# A helical minibinder against an S4 domain protein

The starting design was a 67-residue minibinder that laid two helices across its target, an RNA-binding S4 domain-containing protein from Sphingomonadaceae. All structures and binding changes described here were computed, not measured in the laboratory.

Target sequence: MMGAADNGLRIDKFLWFARLARTRTLARKIAEKGHVRCDGRRIDRAHAMVRIGDVLSVPLPGGVRVLRIESLPERRIAAAGVAQVYSTLEIASDGKR

Starting binder sequence: SRELRENIRFIERTLRDLRRKYRRLRRMVEAGGASRRIRASYEMYRDFLRADTNLWRELRRELAAMQ

Folding the sequences together gives this model.
Amino acid sequence: MMGAADNGLRIDKFLWFARLARTRTLARKIAEKGHVRCDGRRIDRAHAMVRIGDVLSVPLPGGVRVLRIESLPERRIAAAGVAQVYSTLEIASDGKR
Amino acid sequence: SRELRENIRFIERTLRDLRRKYRRLRRMVEAGGASRRIRASYEMYRDFLRADTNLWRELRRELAAMQ
């Protein structure tokens, strides 16, 4: 039974709203084609749901970004507000002992 | 088609960076003694490289079909 506590958002909308994709079309293709992992699982459907606290891995210029969802926006967020939508997890360096 | 070309360029930039990091991780794994975390990163980059290469091919096919 689902109630108002459905704190999920479609992953393609999240990618677009959080500015992790430059276009809506690219956000959908990223979500559909297994280009995002959620908590280590491959996402292969654009309508897959993500929730606050989920950890996403997203390939971007600069490499794979690992981030934790901090809020679920209802619209595409201005660049200044993105820091409140997700936090970037510190990725261990390639040379860590 | 402008948007499509911009998306292709974005994917190409992403692939360039993924390849660079993948090669570094591969060297660490092949040298032996790589931690579990480093091996997991290597596998993740390999998988994402494959996925983004396939997306790049799809976008290129779409661009060609507009001719």

Binder helix 1 ran from target T23 and L26 to the target segment P59–G63, with F10, I11, T14 and L18 providing much of the packing. In helix 2, binder F48 rested among target H35, V36, R37, S57, P59 and V64, while binder Y45 hydrogen-bonded to the backbone of target V64. Binder D47 formed a salt bridge with target R37, and binder E58 and E62 met the basic patch of target K29 and K33.

## The helix 2 face and position 25

The predicted interaction between the target and the R50→E/L55→F mutant suffered greatly relative to the starting design. Binder R50 had no stable partner, whereas L55 lay against target K29 and H35. An aromatic ring may have been too bulky there, but the mutant could not be placed reliably on the target, and the charge reversal may also have mattered.

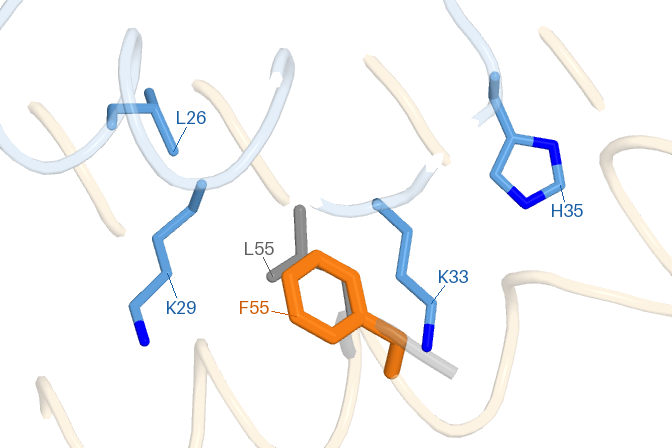
Binder L55→F is shown near target L26, K29, K33 and H35, with the old side chain in gray, the new one in orange and target residues in blue. Dashes in these pictures mark polar contacts in a single prediction; the text follows the consensus of the predictions, so the two can differ.

Due to L25→R/D47→I, the modelled interaction was severely undermined. Isoleucine could not keep the salt bridge from binder D47 to target R37. Binder L25 had no persistent target contact, but arginine there added positive charge to a binder facing several basic residues. No dependable complex emerged to distinguish these possible causes.

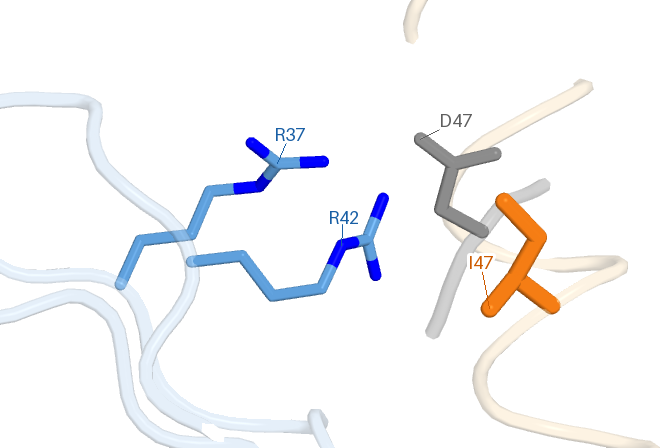
Binder D47→I is shown with target R37 and R42.

L25→F/L55→F rendered the binder far less potent in predicted binding, and its placement was again uncertain. This was the second unfavorable mutant to replace the leucine beside target K29 and H35 with phenylalanine. The repetition suggested limited room at binder position 55, although that substitution was never tested alone. The starting design remained the running best.

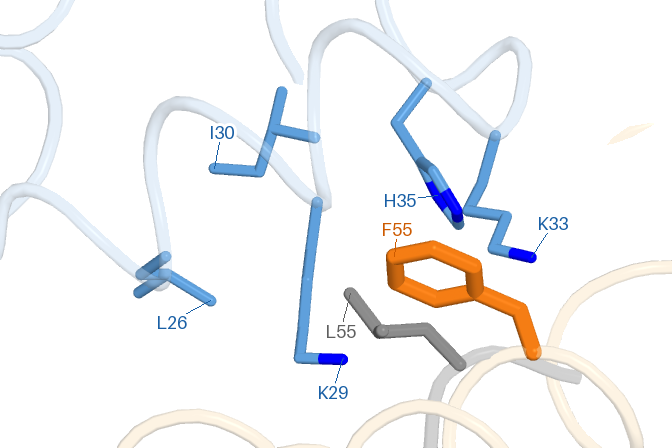
Binder L55→F is superimposed on the earlier design's pose, beside target L26, K29, I30, K33 and H35.

## Around target H35 and G62

For A51→Q/D52→F, the prediction was improved binding, and this mutant became the running best. Binder Q51 stayed against target H35, as alanine had, and added a hydrogen bond to the backbone of target G34. Binder F52 exchanged the aspartate's hydrogen bond to target H35 for packing against target I30, H35 and P59. That largely nonpolar surface plausibly suited a ring better than a carboxylate, which is costly to remove from water. Elsewhere, binder R13 came close to the similarly charged target R22.

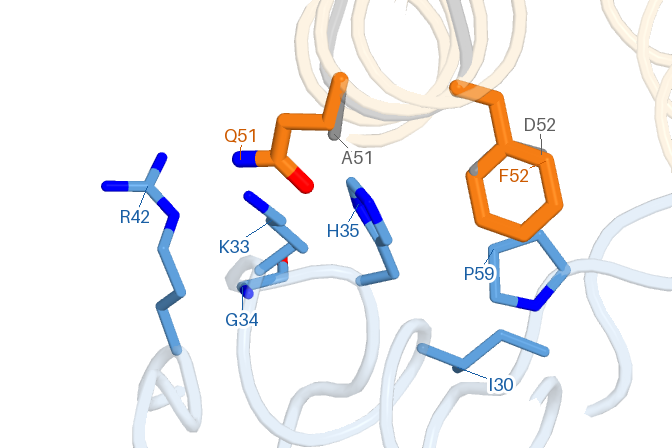
Binder A51→Q/D52→F is shown with target I30, G34, H35 and P59.

With K21→H/Q51→A, computed binding improved, and both substitutions were carried forward. Where binder K21 had rested against target G63, H21 hydrogen-bonded to the backbone of target G62. The restored A51 lost the glutamine's bond to target G34, but its own backbone bonded to target H35, and binder R13 moved away from target R22. The new anchor on the glycine loop and reduced repulsion may both have helped. Q51 was evidently not required for an advantage over the starting design.

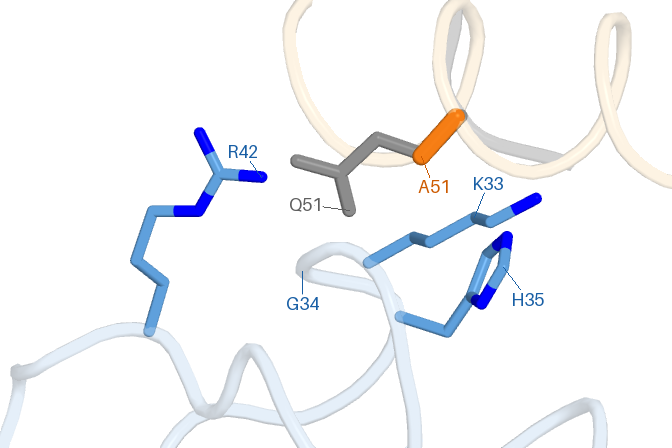
Binder Q51→A is shown with target K33, G34, H35 and R42.

## Helix 1 and the loop around target R22

The predicted interaction between the target and the N7→T/M44→D mutant suffered heavily. Binder T7 still touched target L26 but lacked the asparagine's hydrogen bond to target T23. Binder D44 formed a salt bridge with target R37 at the expense of the methionine's packing against target R37 and V64. Binder F48 also lost contact with target V36, and binder R13 again approached target R22. The new charge pair apparently could not repay these losses.

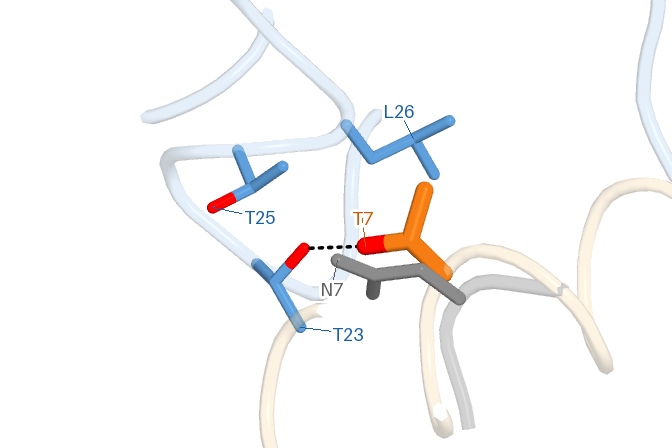
Binder N7→T is shown with target T23, T25 and L26.

Due to F10→Q/T14→V, the modelled interaction was reinforced, giving a new running best. Binder F10 had lain against target L26, L60 and P61. Q10 instead hydrogen-bonded to the backbone of target L20 and R22 while packing against R22 and L26. An amide can both donate and accept hydrogen bonds, which suits an exposed loop backbone. Binder V14, with a methyl in place of threonine's hydroxyl, retained target P59 and L60 and also reached P61.

The substitutions may therefore have been complementary, with valine covering nonpolar surface that the ring had vacated. Among other shifts, binder L25 met target D94, and target H35 gained a hydrogen bond with binder D47 while losing its bond to A51 and its contact with F52.

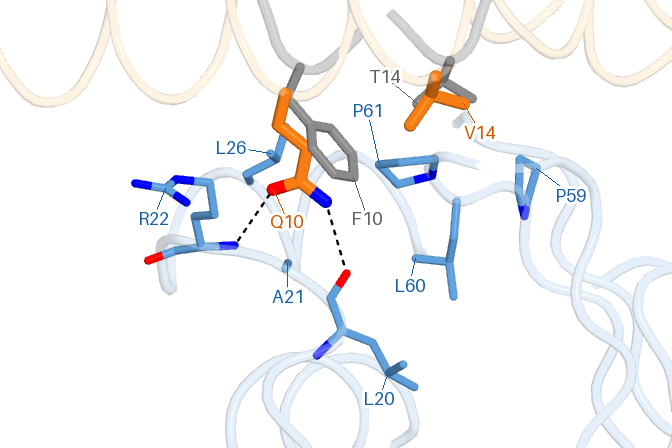
Binder F10→Q/T14→V is shown with target L20, R22, L26, P59, L60 and P61.

For Q10→V/R13→W, the prediction was impaired binding. Binder V10 touched only target L26, its side chain unable to hydrogen-bond to the loop. Binder W13 removed a positive charge near target R22 and packed against target P61, both seemingly useful changes. Loss of the glutamine's bonds may have outweighed them, although binder D47 also disengaged from target H35.

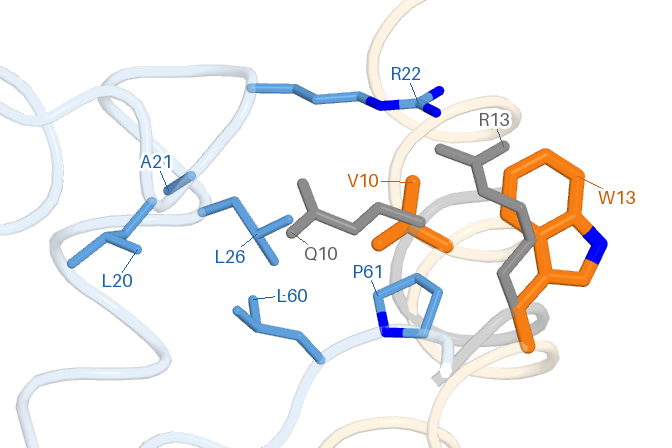
Binder Q10→V/R13→W is shown with target L20, R22, L26 and P61.

## The central patch and its flanks

With R24→N/F48→R, computed binding worsened sharply, and no credible arrangement of the complex was found. In the running best, binder F48 contacted target H35, V36, S57, P59 and V64, so arginine would have brought a charge into a mostly nonpolar site. Asparagine also removed the salt bridge from binder R24 to target D94, while relieving a possible repulsion from target K96.

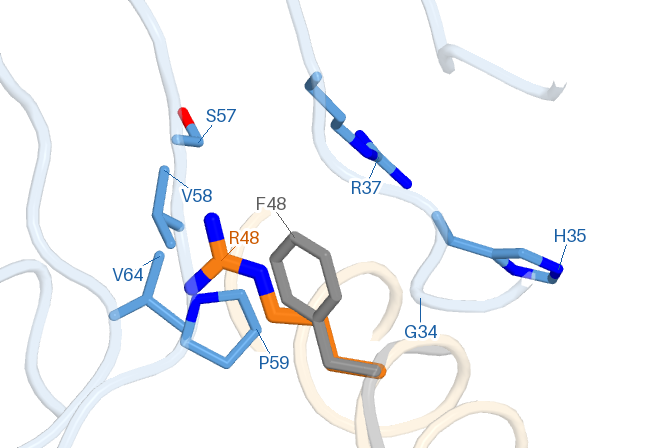
Binder F48→R is superimposed on the earlier design's pose, among target H35, R37, S57, P59 and V64.

The predicted interaction between the target and the E3→S/E58→Q mutant suffered greatly. Binder E3 had touched target T23 and hydrogen-bonded to T25, while binder E58 paired with target K29 and K33. Serine has less reach than glutamate, and glutamine lacks its charge. These peripheral contacts may thus have mattered considerably, though the mutant's position was too uncertain to confirm it.

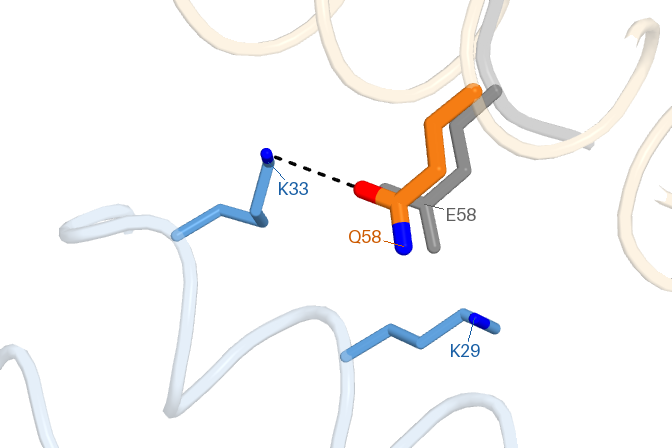
Binder E58→Q is shown with target K29 and K33.

Due to L18→F/S41→A, the modelled interaction was strongly undermined, leaving no trustworthy bound structure. Binder L18 had sat against target P59, whereas binder S41 only grazed target S93. Crowding by a rigid ring beside the proline was a plausible cause, but an effect of losing the serine could not be excluded.

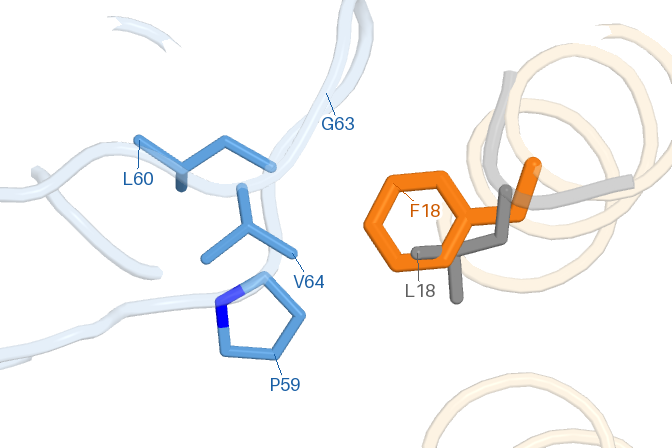
Binder L18→F is shown with target P59, L60, G63 and V64.

I11→M/M28→Y rendered the binder much less potent in predicted binding. Binder I11 had packed against target L26, and binder M28 made only marginal contact with target D94. Flexible methionine may have fitted less well than branched isoleucine, or tyrosine may have been too large. With the mutant's placement unresolved, these sparse contacts did not explain so large a loss.

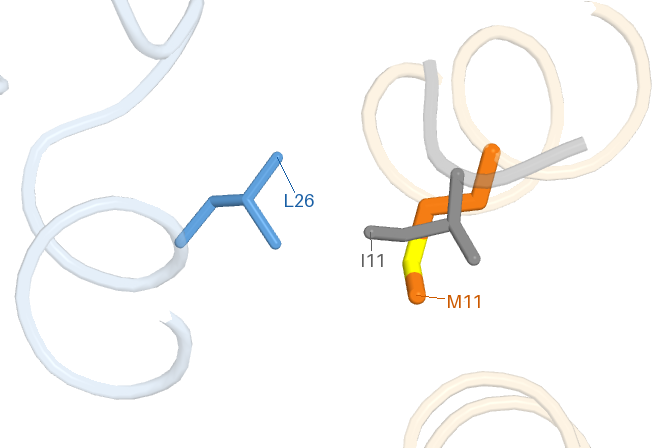
Binder I11→M is superimposed on the earlier design's pose, next to target L26.

For N7→V/F48→L, the prediction was severely impaired binding, without a well-defined complex. Valine could not reproduce the hydrogen bond from binder N7 to target T23, a bond also lost in the earlier threonine mutant. Leucine kept binder position 48 nonpolar but was perhaps too small to span the patch from target H35 to V64. Either change could have been responsible.

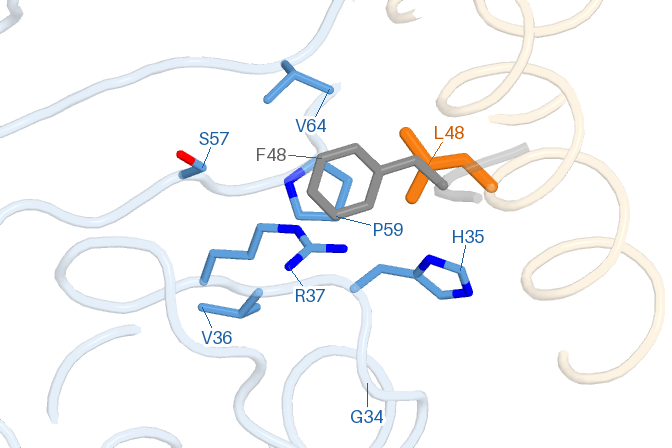
Binder F48→L is shown with target H35, V36, S57, P59 and V64.

## The strands at target S57 and V64 and the adjoining tail

With L25→F/Y45→P, computed binding worsened greatly. Binder L25 had touched target D94, and binder Y45 had both packed against target V64 and A92 and hydrogen-bonded to their backbone. Neither replacement held a lasting target contact. Proline lacks an amide hydrogen and may also have distorted helix 2. Consistent with a wider disturbance, binder M44 left target V64, and binder H21 and D47 lost their hydrogen bonds to target G62 and H35, respectively.

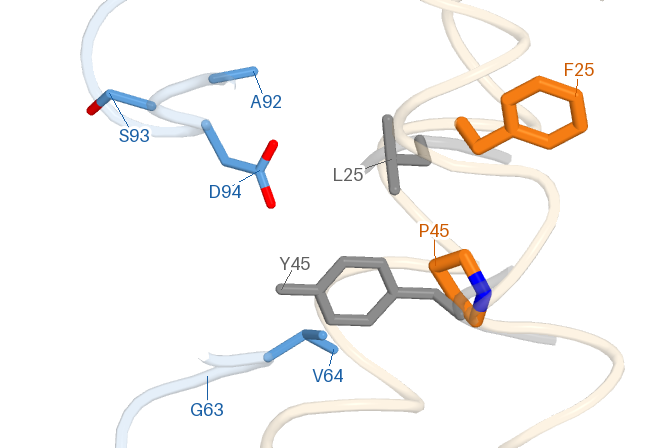
Binder L25→F/Y45→P is shown with target G63, V64, A92, S93 and D94.

The predicted interaction between the target and the L18→M/F48→Y mutant suffered. Binder M18 touched target P59 as leucine had. Binder Y48 kept most of the phenylalanine's packing, except with target H35, and hydrogen-bonded to the backbone of target R37 and S57 and to the S57 side chain. However, binder Q10 and D47 lost their respective bonds to target L20 and H35, and binder M44 parted from target R37. Accommodating the hydroxyl may have cost more than its bonds returned, although the methionine could have contributed.

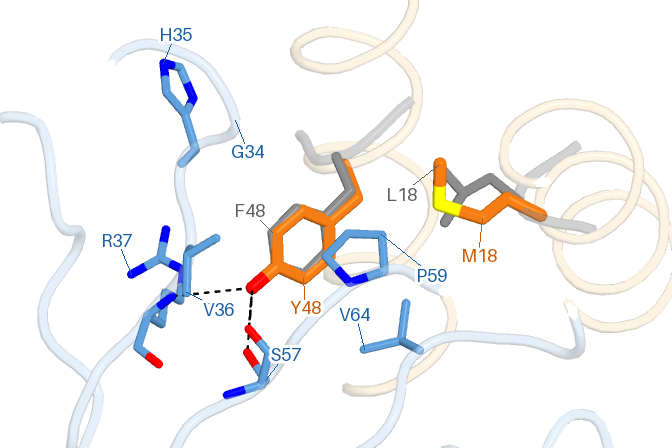
Binder L18→M/F48→Y is shown with target H35, V36, R37, S57, P59 and V64.

Due to M44→W/Y45→W, the modelled interaction was severely undermined, and the binder could not be positioned with confidence. Binder M44 had fitted against target R37 and V64, with binder Y45 alongside at target V64 and A92. Adjacent tryptophans may have overfilled this space, and the tyrosine's hydroxyl was no longer available to the target backbone.

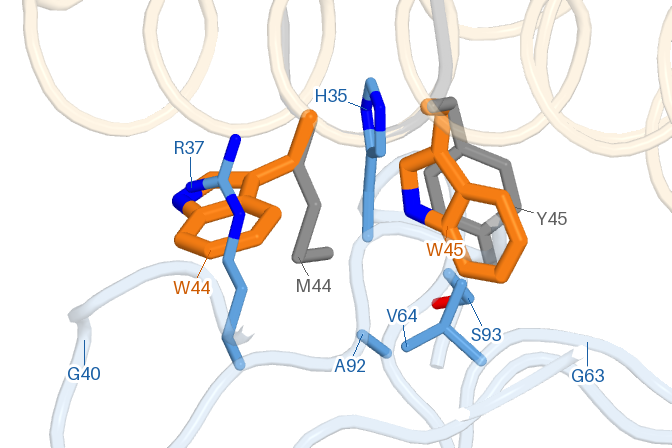
Binder M44→W/Y45→W is superimposed on the earlier design's pose, near target R37, V64, A92, S93 and D94.

## The interface as a whole

The best design overall carried F10→Q/T14→V/K21→H/D52→F relative to the start, with position 51 back at alanine. Its predicted binding was far better than that of the starting design, and its interface was modelled with confidence.

Final binder sequence: SRELRENIRQIERVLRDLRRHYRRLRRMVEAGGASRRIRASYEMYRDFLRAFTNLWRELRRELAAMQ

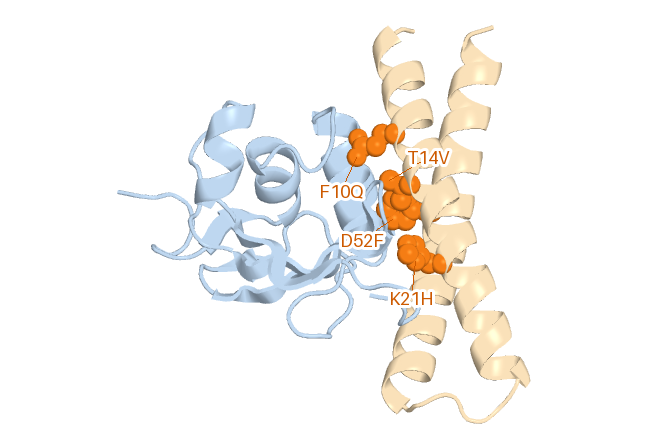
The final complex is shown with the target in pale blue, the binder in pale orange and the side chains that differ from the start as orange spheres.

Because substitutions came in pairs, preferences at single positions remain inferences. The predictions favored a closely fitted nonpolar center: binder F48 on the patch from target H35 to V64, F52 against target I30 and P59, and V14 and L18 around target P59. Moderately sized nonpolar residues, binder I11, M44 and L55, flanked it. Around this center, they favored side chains able to hydrogen-bond to the target backbone, namely binder Q10, H21 and Y45, together with N7 at target T23. Acidic residues suited the basic rim, with binder D47 facing target R37 and R42, and E58 facing target K29 and K33.

The predictions argued against larger aromatic residues at binder positions 18, 44, 45 and 55, proline within helix 2, and removal of the polar anchors or rim charges. No mutant that replaced binder F48 matched the running best, whether the replacement was charged, smaller or hydroxylated.